Biochemist: What surface does this antibody Fv cover on TonB, the energy transducer from an unclassified Methylocystis?

Target: MSESKYLSLLYAEIAKHTPEENAAGPGEVTASFIVGASGKIEKVTIDKTTSPAHAEVVKKILATVVAPPPPGGAMDVGQTFKFR

Starting design: VH: DVQLQESGPSLVKPSQTLSLTCSVTGDPSLIKILSWIRKFPGNRLEYMGYVSKSGKIFYNPSLKSRISITRDTSKNQYYLDLNSVTTEDTATYYCANFHLDYWGQGTLVTVSA VL: DIVLTQSPATLSVTPGNSVSLSCRASQSIDIFLHWYQQKSHESPRLLIKYADIRESGIPSRFRGRGRGTRFRLSINSVETEDFGMYFCQQSDADPWTFGGGTKLEIK

Folding the sequences together gives this model.
């Protein structure tokens, strides 16, 4: 599968696991992470966060995501999560 | 937060190379994959291609022999080169992230003799 | 390339009424369909991703539905700020493609 198709699948899966609202309230988190060869998200780094509580929400979301194995092995990606 | 801004000439002659720069300011870590999109007169949008932070590229096959997308990691800048332009390449050019939720303001490039 | 056909080309509506915009794909794109709004002299704004997930900050009056080849964007109780162009875009196959747009205008 192409890298662009893989990324579409990955971000669709992340979006499905991201609640529209959360206990930490409005906020924003930017995270970098590695999608390992198994498709599990690893090595999460919080680049920016509104609060530690928001960062924990994002870490929990990413822990639940499993995607297909990335083409070409582990993949370094990231996303900003916005909560309203 | 992140800001994207396109820059380059607004007028290019036929047969020349159209060259644009996308500058990323604010938090450049938000941009892992940078895309170029153009909007023709008449509201038609075309996805042109991308470059990833790791250097992987994709080009729309309709542009394959004419397009180059590159980056300078030290400057947080991304570049679009489109060779051998014609008046049909007149469009507003945008840079955007992979998710297409952060867009630059766009820059109109007119190709005219 | 996957062709996205949007209809109608133009929709005239009185504020307060509801509308539905259509996007049809030339082959199945599963859920990989996204909706954008573009007002005059502005950049496109992502509204709905993956067919039915609202982007953060998008009002609940915008709703997406569909899977496969047929997709709809509904706007309940259209407000004056909603007038402009609406585009669908697919991310299922390379190259990514956009629909031709629907213009939403005041009646």
């Amino acid at each position: 599968m192409s890298e662009s198709k893989y990324l579409s699948l990955l971000y669709a899966e992340i979006a499905k696991h991201t609640p529209e609202e959360n206990a930490a309230g409005p906020g924003e988190v930017t995270a970098s992470f590695i999608v390992g060869a198994s498709g599990k998200i690893e090595k999460v780094t919080i680049d920016k966060t509104t609060s530690p509580a928001h960062a924990e929400v994002v870490k929990k979301i990413l822990a639940t995501v499993v995607a297909p194995p990335p083409p070409g092995g582990a993949m370094d990606v990231g996303q900003t999560f916005k909560f309203r | 937060d992140v800001q994207l801004q396109e820059s380059g000439p607004s007028l290019v002659k036929p047969s020349q190379t159209l060259s644009l720069t996308c500058s990323v300011t604010g938090d450049p870590s938000l941009i892992k994959i940078l895309s170029w999109i153009r909007k023709f007169p008449g509201n038609r949008l075309e996805y042109m291609g991308y470059v990833s932070k790791s250097g992987k590229i994709f080009y729309n096959p309709s542009l394959k022999s004419r397009i180059s997308i590159t980056r300078d990691t030290s400057k947080n800048q991304y570049y679009l080169d489109l060779n051998s332009v014609t008046t049909e390449d007149t469009a507003t050019y945008y840079c955007a992230n992979f998710h297409l939720d952060y867009w630059g303001q766009g820059t109109l490039v007119t190709v005219s003799a | 390339d996957i062709v996205l056909t949007q209809s109608p080309a133009t929709l005239s509506v009185t504020p307060g009424n509801s509308v539905s915009l259509s996007c049809r794909a030339s082959q199945s794109i599963d859920i990989f369909l996204h909706w954008y709004q573009q007002k005059s002299h502005e950049s496109p704004r992502l509204l709905i991703k993956y067919a039915d997930i609202r982007e953060s900050g998008i009002p609940s009056r915008f709703r997406g539905r569909g899977r496969g080849t047929r997709f709809r964007l509904s706007i309940n109780s259209v407000e004056t700020e909603d007038f402009g162009m609406y585009f669908c875009q697919q991310s299922d196959a390379d190259p990514w493609t956009f629909g031709g747009g629907t213009k939403l205008e005041i009646k």

Structural biologist: It covers the N-terminal helix, around S4, L7, S8 and Y11, and the neighbouring strands, including V77 to K82. These structures and outcomes come from a model, so they are plausible but untested. Numbering is sequential along each chain. Binder residues carry HC or LC for heavy or light chain; the rest are the target's.

Biochemist: Each round builds on the best design so far, the parent. What does HC H99M with LC R54H do?

Structural biologist: HC H99 rests on Y11, and LC R54 forms a salt bridge with E20. Predicted binding is essentially unchanged. The methionine keeps Y11 and adds Q79, while the histidine loses E20, so that bridge may be dispensable or offset.

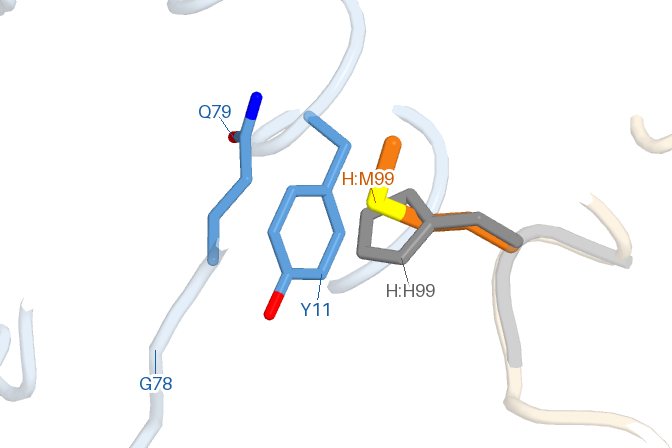
HC H99M near Y11, G78 and Q79, with the old side chain gray, the new one orange and the target's residues blue. In every panel, a dashed line is a polar contact in that particular model; the description keeps to bonds found in a majority of the models.

Biochemist: And HC Y102A with LC I31M?

Structural biologist: HC Y102 lies against K82 and hydrogen-bonds to it; LC I31 grazes A12 and K16. The model sees little difference. Alanine loses K82, but HC D1 pairs with that lysine, perhaps compensating. The methionine remains peripheral.

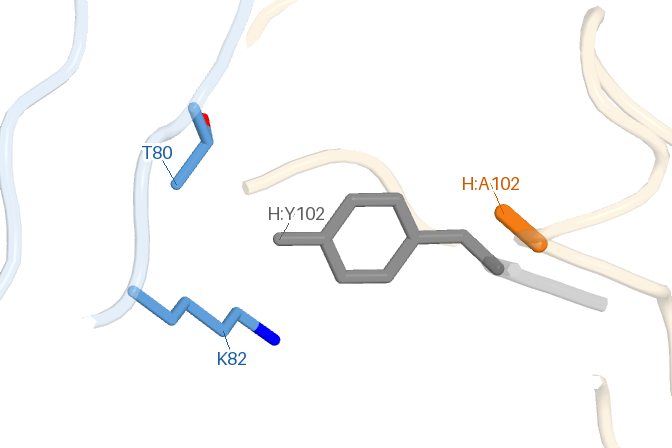
HC Y102A near T80 and K82.

Biochemist: What about LC R54G/D94S?

Structural biologist: LC R54 pairs with E20, and LC D94 hydrogen-bonds to S2 and S4. This variant is predicted to bind more weakly. The E20 and S2 contacts go, and HC Y50 leaves S4. Losing E20 was tolerated earlier, which casts suspicion on the serine, though glycine could also loosen its loop.

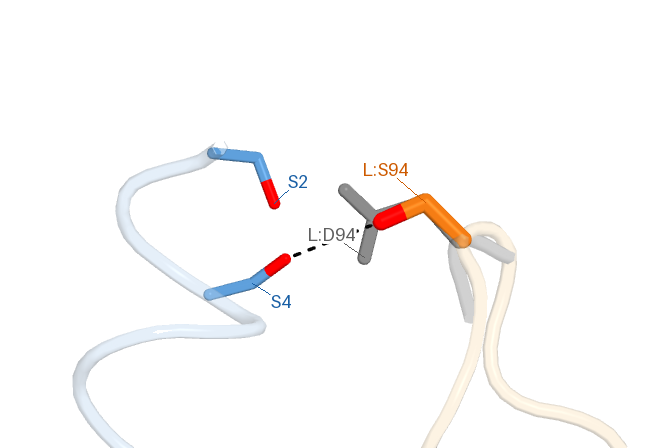
LC D94S near S2 and S4.

Biochemist: How does HC L30R/I33E fare?

Structural biologist: HC L30 sits on T30 and T80, and HC I33 on L7. Expected affinity holds level. Arginine pairs with E28 but approaches positively charged K48, and glutamate only brushes L7 and Y11. New polar contacts may balance the lost packing.

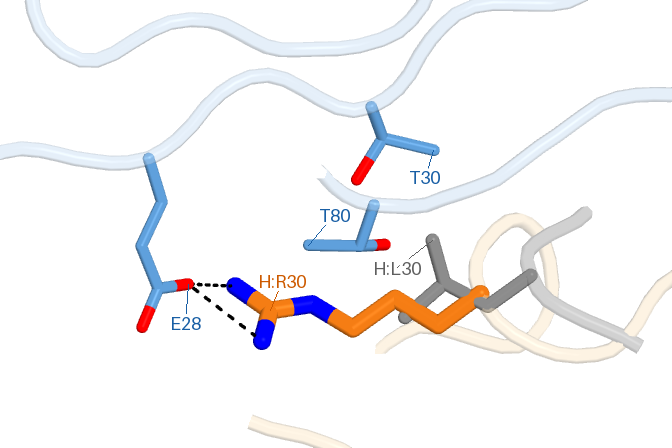
HC L30R near E28, T30 and T80.

Biochemist: Suppose both aspartates change, in LC D92N/D94S?

Structural biologist: LC D92 forms a salt bridge with K5, beside LC D94 on S2 and S4. The pair is predicted to bind more weakly. Asparagine hydrogen-bonds to K5, and serine holds only S4. Both weakened variants share LC D94S, suggesting that aspartate suits the helix's start, where negative charge is generally favorable.

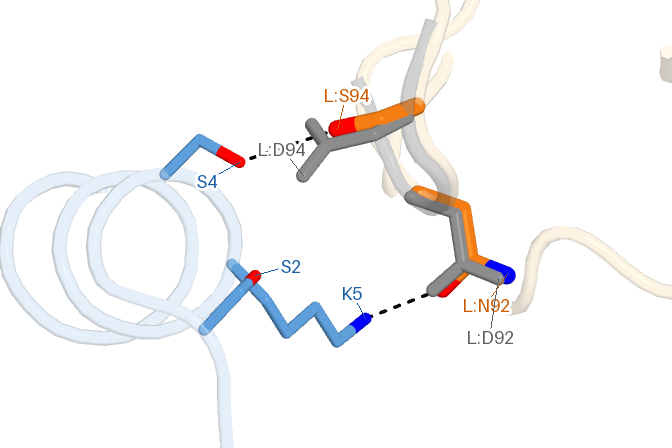
LC D92N/D94S near S2, S4 and K5.

Biochemist: What happens with HC Y50I and LC Y50M?

Structural biologist: HC Y50 touches S4, while LC Y50 spans Y11, A12 and A15. The prediction is that this binds much more weakly. Isoleucine loses S4, methionine loses Y11, and contacts with A15, E20 and K82 slip elsewhere. The broad rings probably help seat the helix, though their contributions can't be separated.

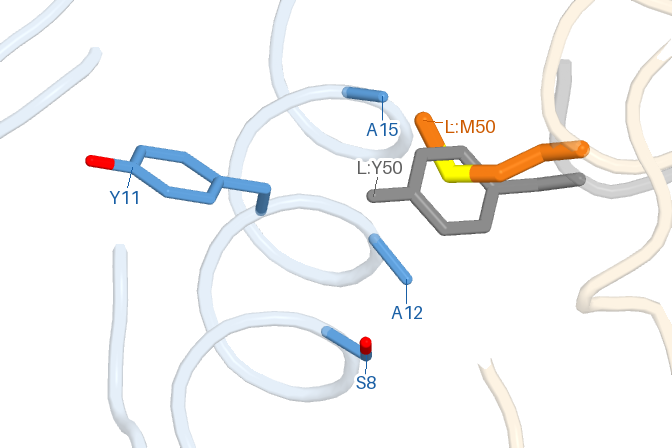
LC Y50M near S8, Y11, A12 and A15.

Biochemist: And HC I33E/H99N?

Structural biologist: The original residues contact L7 and Y11, respectively. Computed binding stays about the same. Both replacements keep those contacts, so these sites appear to accept polar side chains.

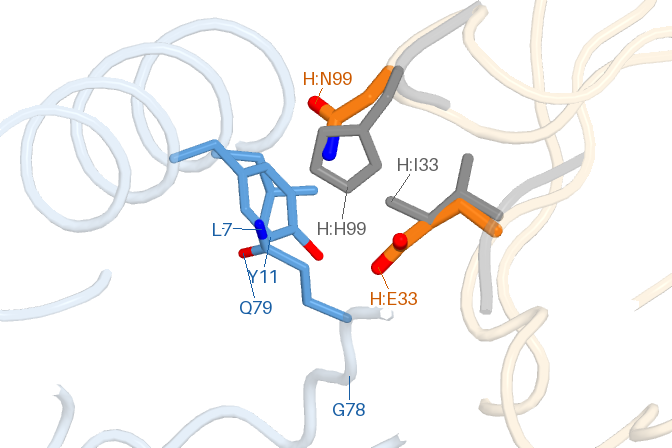
HC I33E/H99N near L7, Y11 and Q79.

Biochemist: What of HC D27N with LC S56G?

Structural biologist: HC D27 skims T30 and K48; LC S56 hydrogen-bonds to R84 and the K82 backbone. No real change is predicted. Asparagine stays marginal and glycine gives up both bonds, but LC E55 pairs with K82, possibly making up for them.

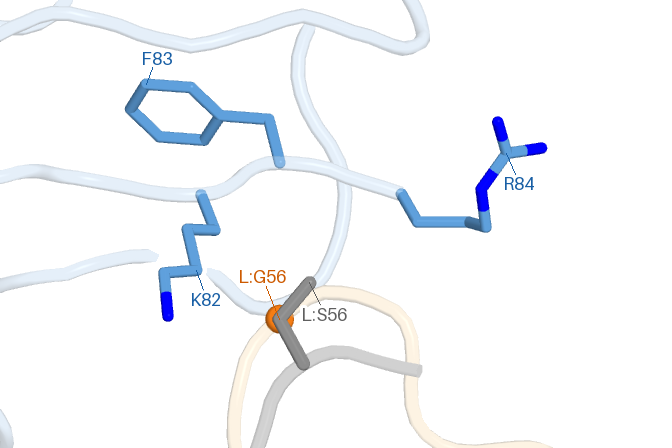
LC S56G near K82, F83 and R84.

Biochemist: Then HC S29R/K32V?

Structural biologist: HC S29 hardly reaches T30 and D47. HC K32 hydrogen-bonds to S32 and lies along V77 and G78. This design is predicted to bind more tightly and becomes the parent. Arginine forms a salt bridge with D47, and valine nestles against L7 and V77. Either the charge pairing or the better hydrophobic match could be responsible.

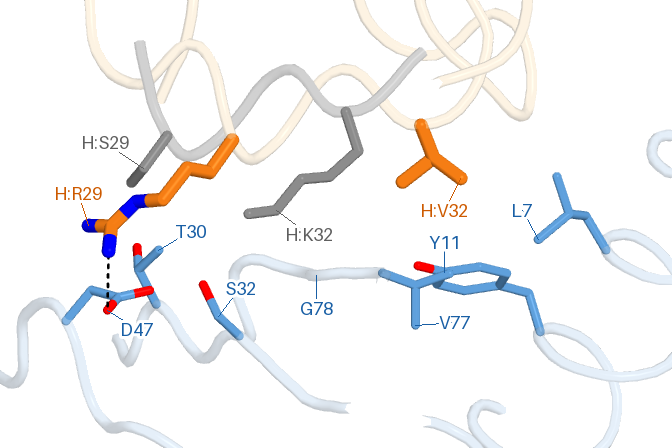
HC S29R/K32V near L7, S32, D47 and V77.

Biochemist: From there, HC V32A/Y50T?

Structural biologist: HC V32 contacts L7 and V77, and HC Y50 now also hydrogen-bonds to the S4 backbone. The variant is expected to bind far more weakly. Alanine merely brushes Y11, and threonine has no lasting contact. Both are probably too short.

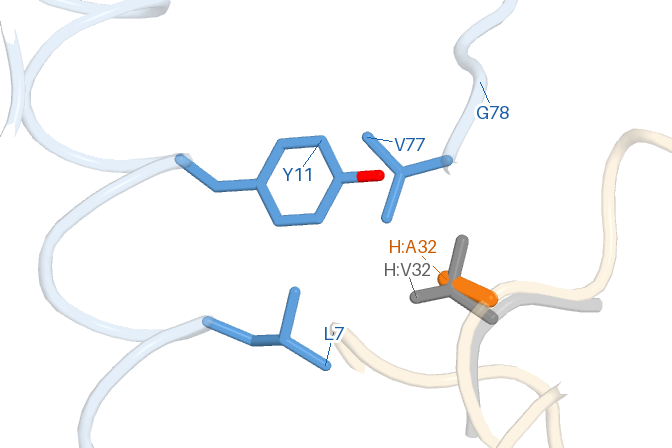
HC V32A near L7, Y11 and V77.

Biochemist: How about HC S52T with LC F32K?

Structural biologist: HC S52 hydrogen-bonds to E3, and LC F32 covers S8 and L9. Together they are predicted to bind much more weakly. Threonine preserves the E3 bond, whereas lysine retains only L9. Losing the ring is the likelier cause, although HC V32 and HC Y50 also shed contacts.

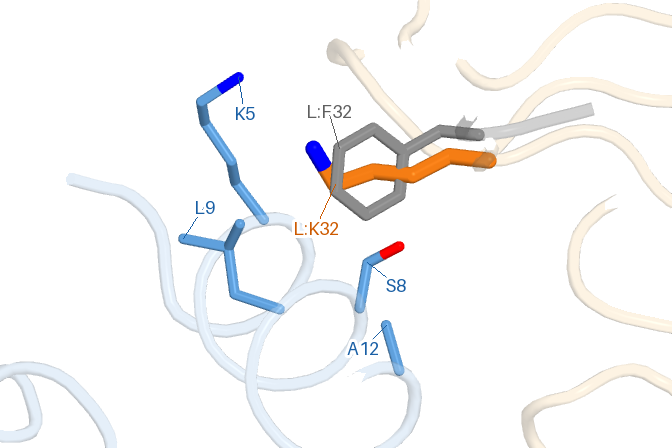
LC F32K near K5, S8, L9 and A12.

Biochemist: And exchanging residue types, HC Y50K/K53Y?

Structural biologist: HC Y50 holds S4, and HC K53 pairs with D76. Modelled affinity is comparable to the parent's. The new lysine hydrogen-bonds to S4, the new tyrosine meets E3, M75 and V77, and HC R29 takes over D76. Reaching S4 may matter more at HC 50 than having a ring.

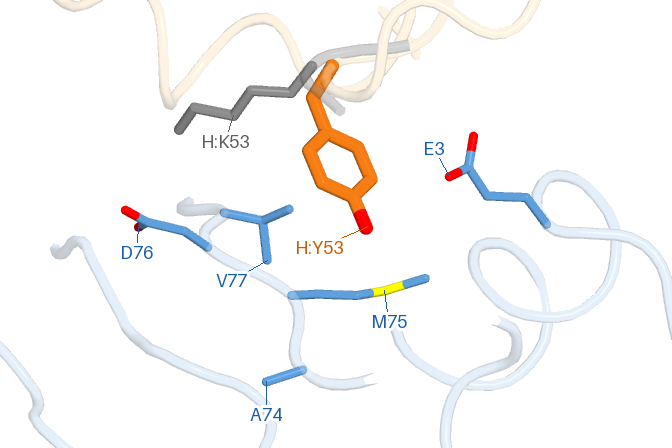
HC K53Y near E3, M75, D76 and V77.

Biochemist: What does HC I33L/L100N do?

Structural biologist: HC I33 touches S4 and L7 in this parent; HC L100 has no stable partner. The result is predicted to bind more tightly, and both substitutions are carried forward. Leucine keeps L7, while asparagine lies against Q79 and hydrogen-bonds to the T80 backbone. That new strand contact is a plausible, though not isolated, cause.

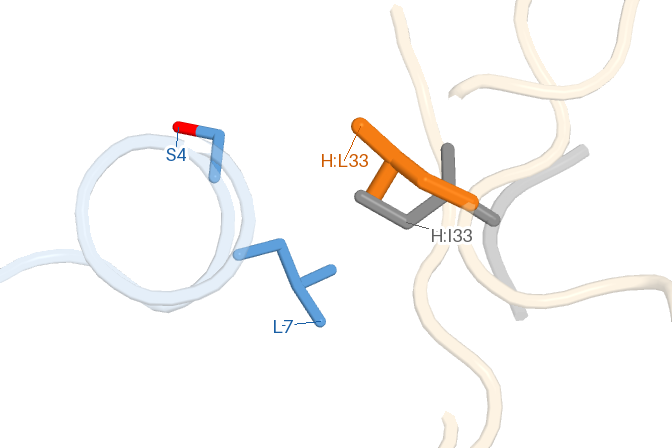
HC I33L near S4 and L7.

Biochemist: On that parent, LC D92N/W96Y?

Structural biologist: LC D92 pairs with K5, and LC W96 leans on S4. Predicted binding hardly moves. Asparagine hydrogen-bonds to K5, and tyrosine to S8 and the S4 backbone, perhaps replacing what the salt bridge supplied.

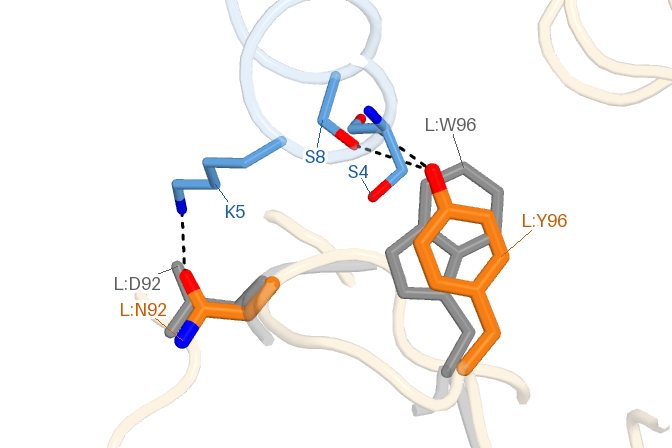
LC D92N/W96Y near S4, K5 and S8.

Biochemist: And HC L33S with LC Y50H?

Structural biologist: HC L33 meets L7, and LC Y50 lies across Y11, A12 and A15. This one is predicted to bind more weakly. Serine scarcely reaches L7, and histidine keeps only A12. Since HC 33 tolerated glutamate, I suspect the lost tyrosine.

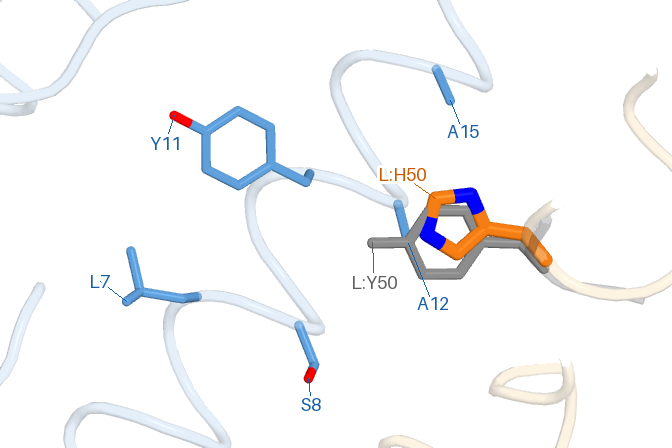
LC Y50H near Y11, A12 and A15.

Biochemist: What about HC H99F with LC D92N?

Structural biologist: The histidine contacts Y11, and the aspartate K5. The prediction is level with the parent. Phenylalanine spreads over L7, S8 and Y11, but HC L33 loses L7, so packing may simply be redistributed. Asparagine again hydrogen-bonds to K5.

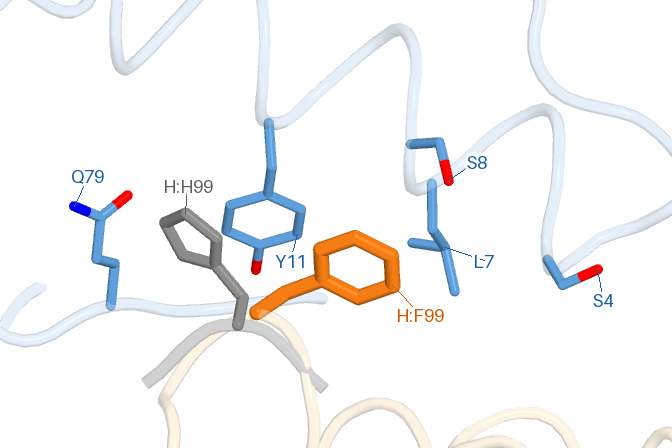
HC H99F near L7, S8 and Y11.

Biochemist: And HC H99I with LC S91L?

Structural biologist: HC H99 rests on Y11; LC S91 bonds to S8 through both backbone and side chain. Expected binding is similar. Isoleucine touches Y11 and Q79, and leucine keeps the backbone bond, suggesting that the serine hydroxyl is optional.

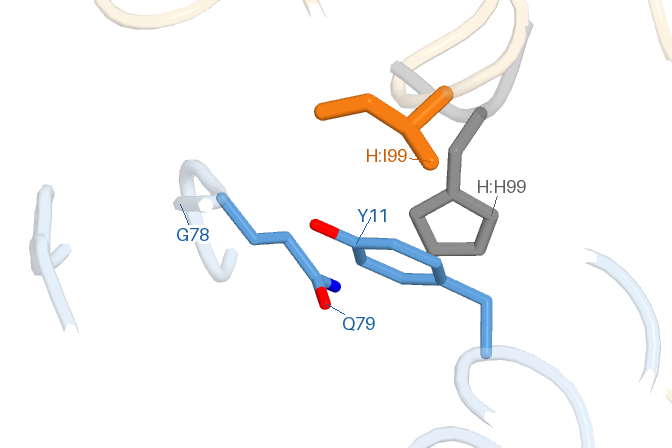
HC H99I near Y11, G78 and Q79.

Biochemist: Which design comes out best overall?

Structural biologist: The one carrying HC S29R/K32V/I33L/L100N. It is predicted to bind much more tightly than the start, with a confidently modelled interface.

Final design: VH: DVQLQESGPSLVKPSQTLSLTCSVTGDPRLIVLLSWIRKFPGNRLEYMGYVSKSGKIFYNPSLKSRISITRDTSKNQYYLDLNSVTTEDTATYYCANFHNDYWGQGTLVTVSA VL: DIVLTQSPATLSVTPGNSVSLSCRASQSIDIFLHWYQQKSHESPRLLIKYADIRESGIPSRFRGRGRGTRFRLSINSVETEDFGMYFCQQSDADPWTFGGGTKLEIK

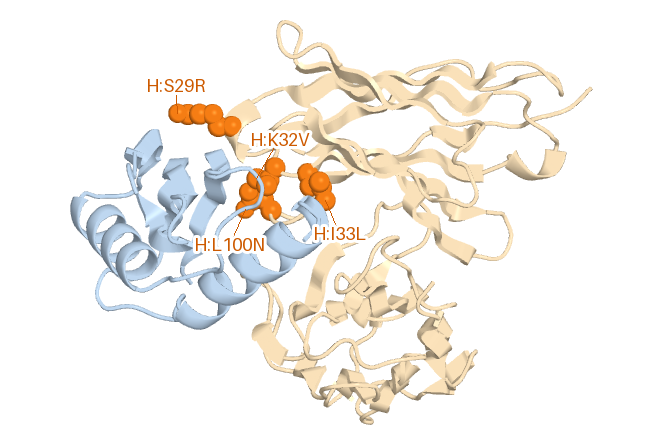
The whole final complex, with the target pale blue, the binder pale orange and the side chains that differ from the start as orange spheres.

Biochemist: So what does this target want from a binder?

Structural biologist: The predictions favor a well-covered helix: aromatic rings at LC 32 over S8 and L9 and at LC 50 over Y11 to A15, a side chain long enough to reach S4 at HC 50, and aspartate at LC 94. Toward the strands, they favor arginine at HC 29 for D47, valine at HC 32 beside L7, and asparagine at HC 100 for the T80 backbone. HC 99 accepts varied side chains, and the E20 and K5 salt bridges look replaceable. Substitutions came in pairs, so individual roles remain inferred, but the model argues against removing those rings, shortening HC 32 and HC 50, or putting serine at LC 94.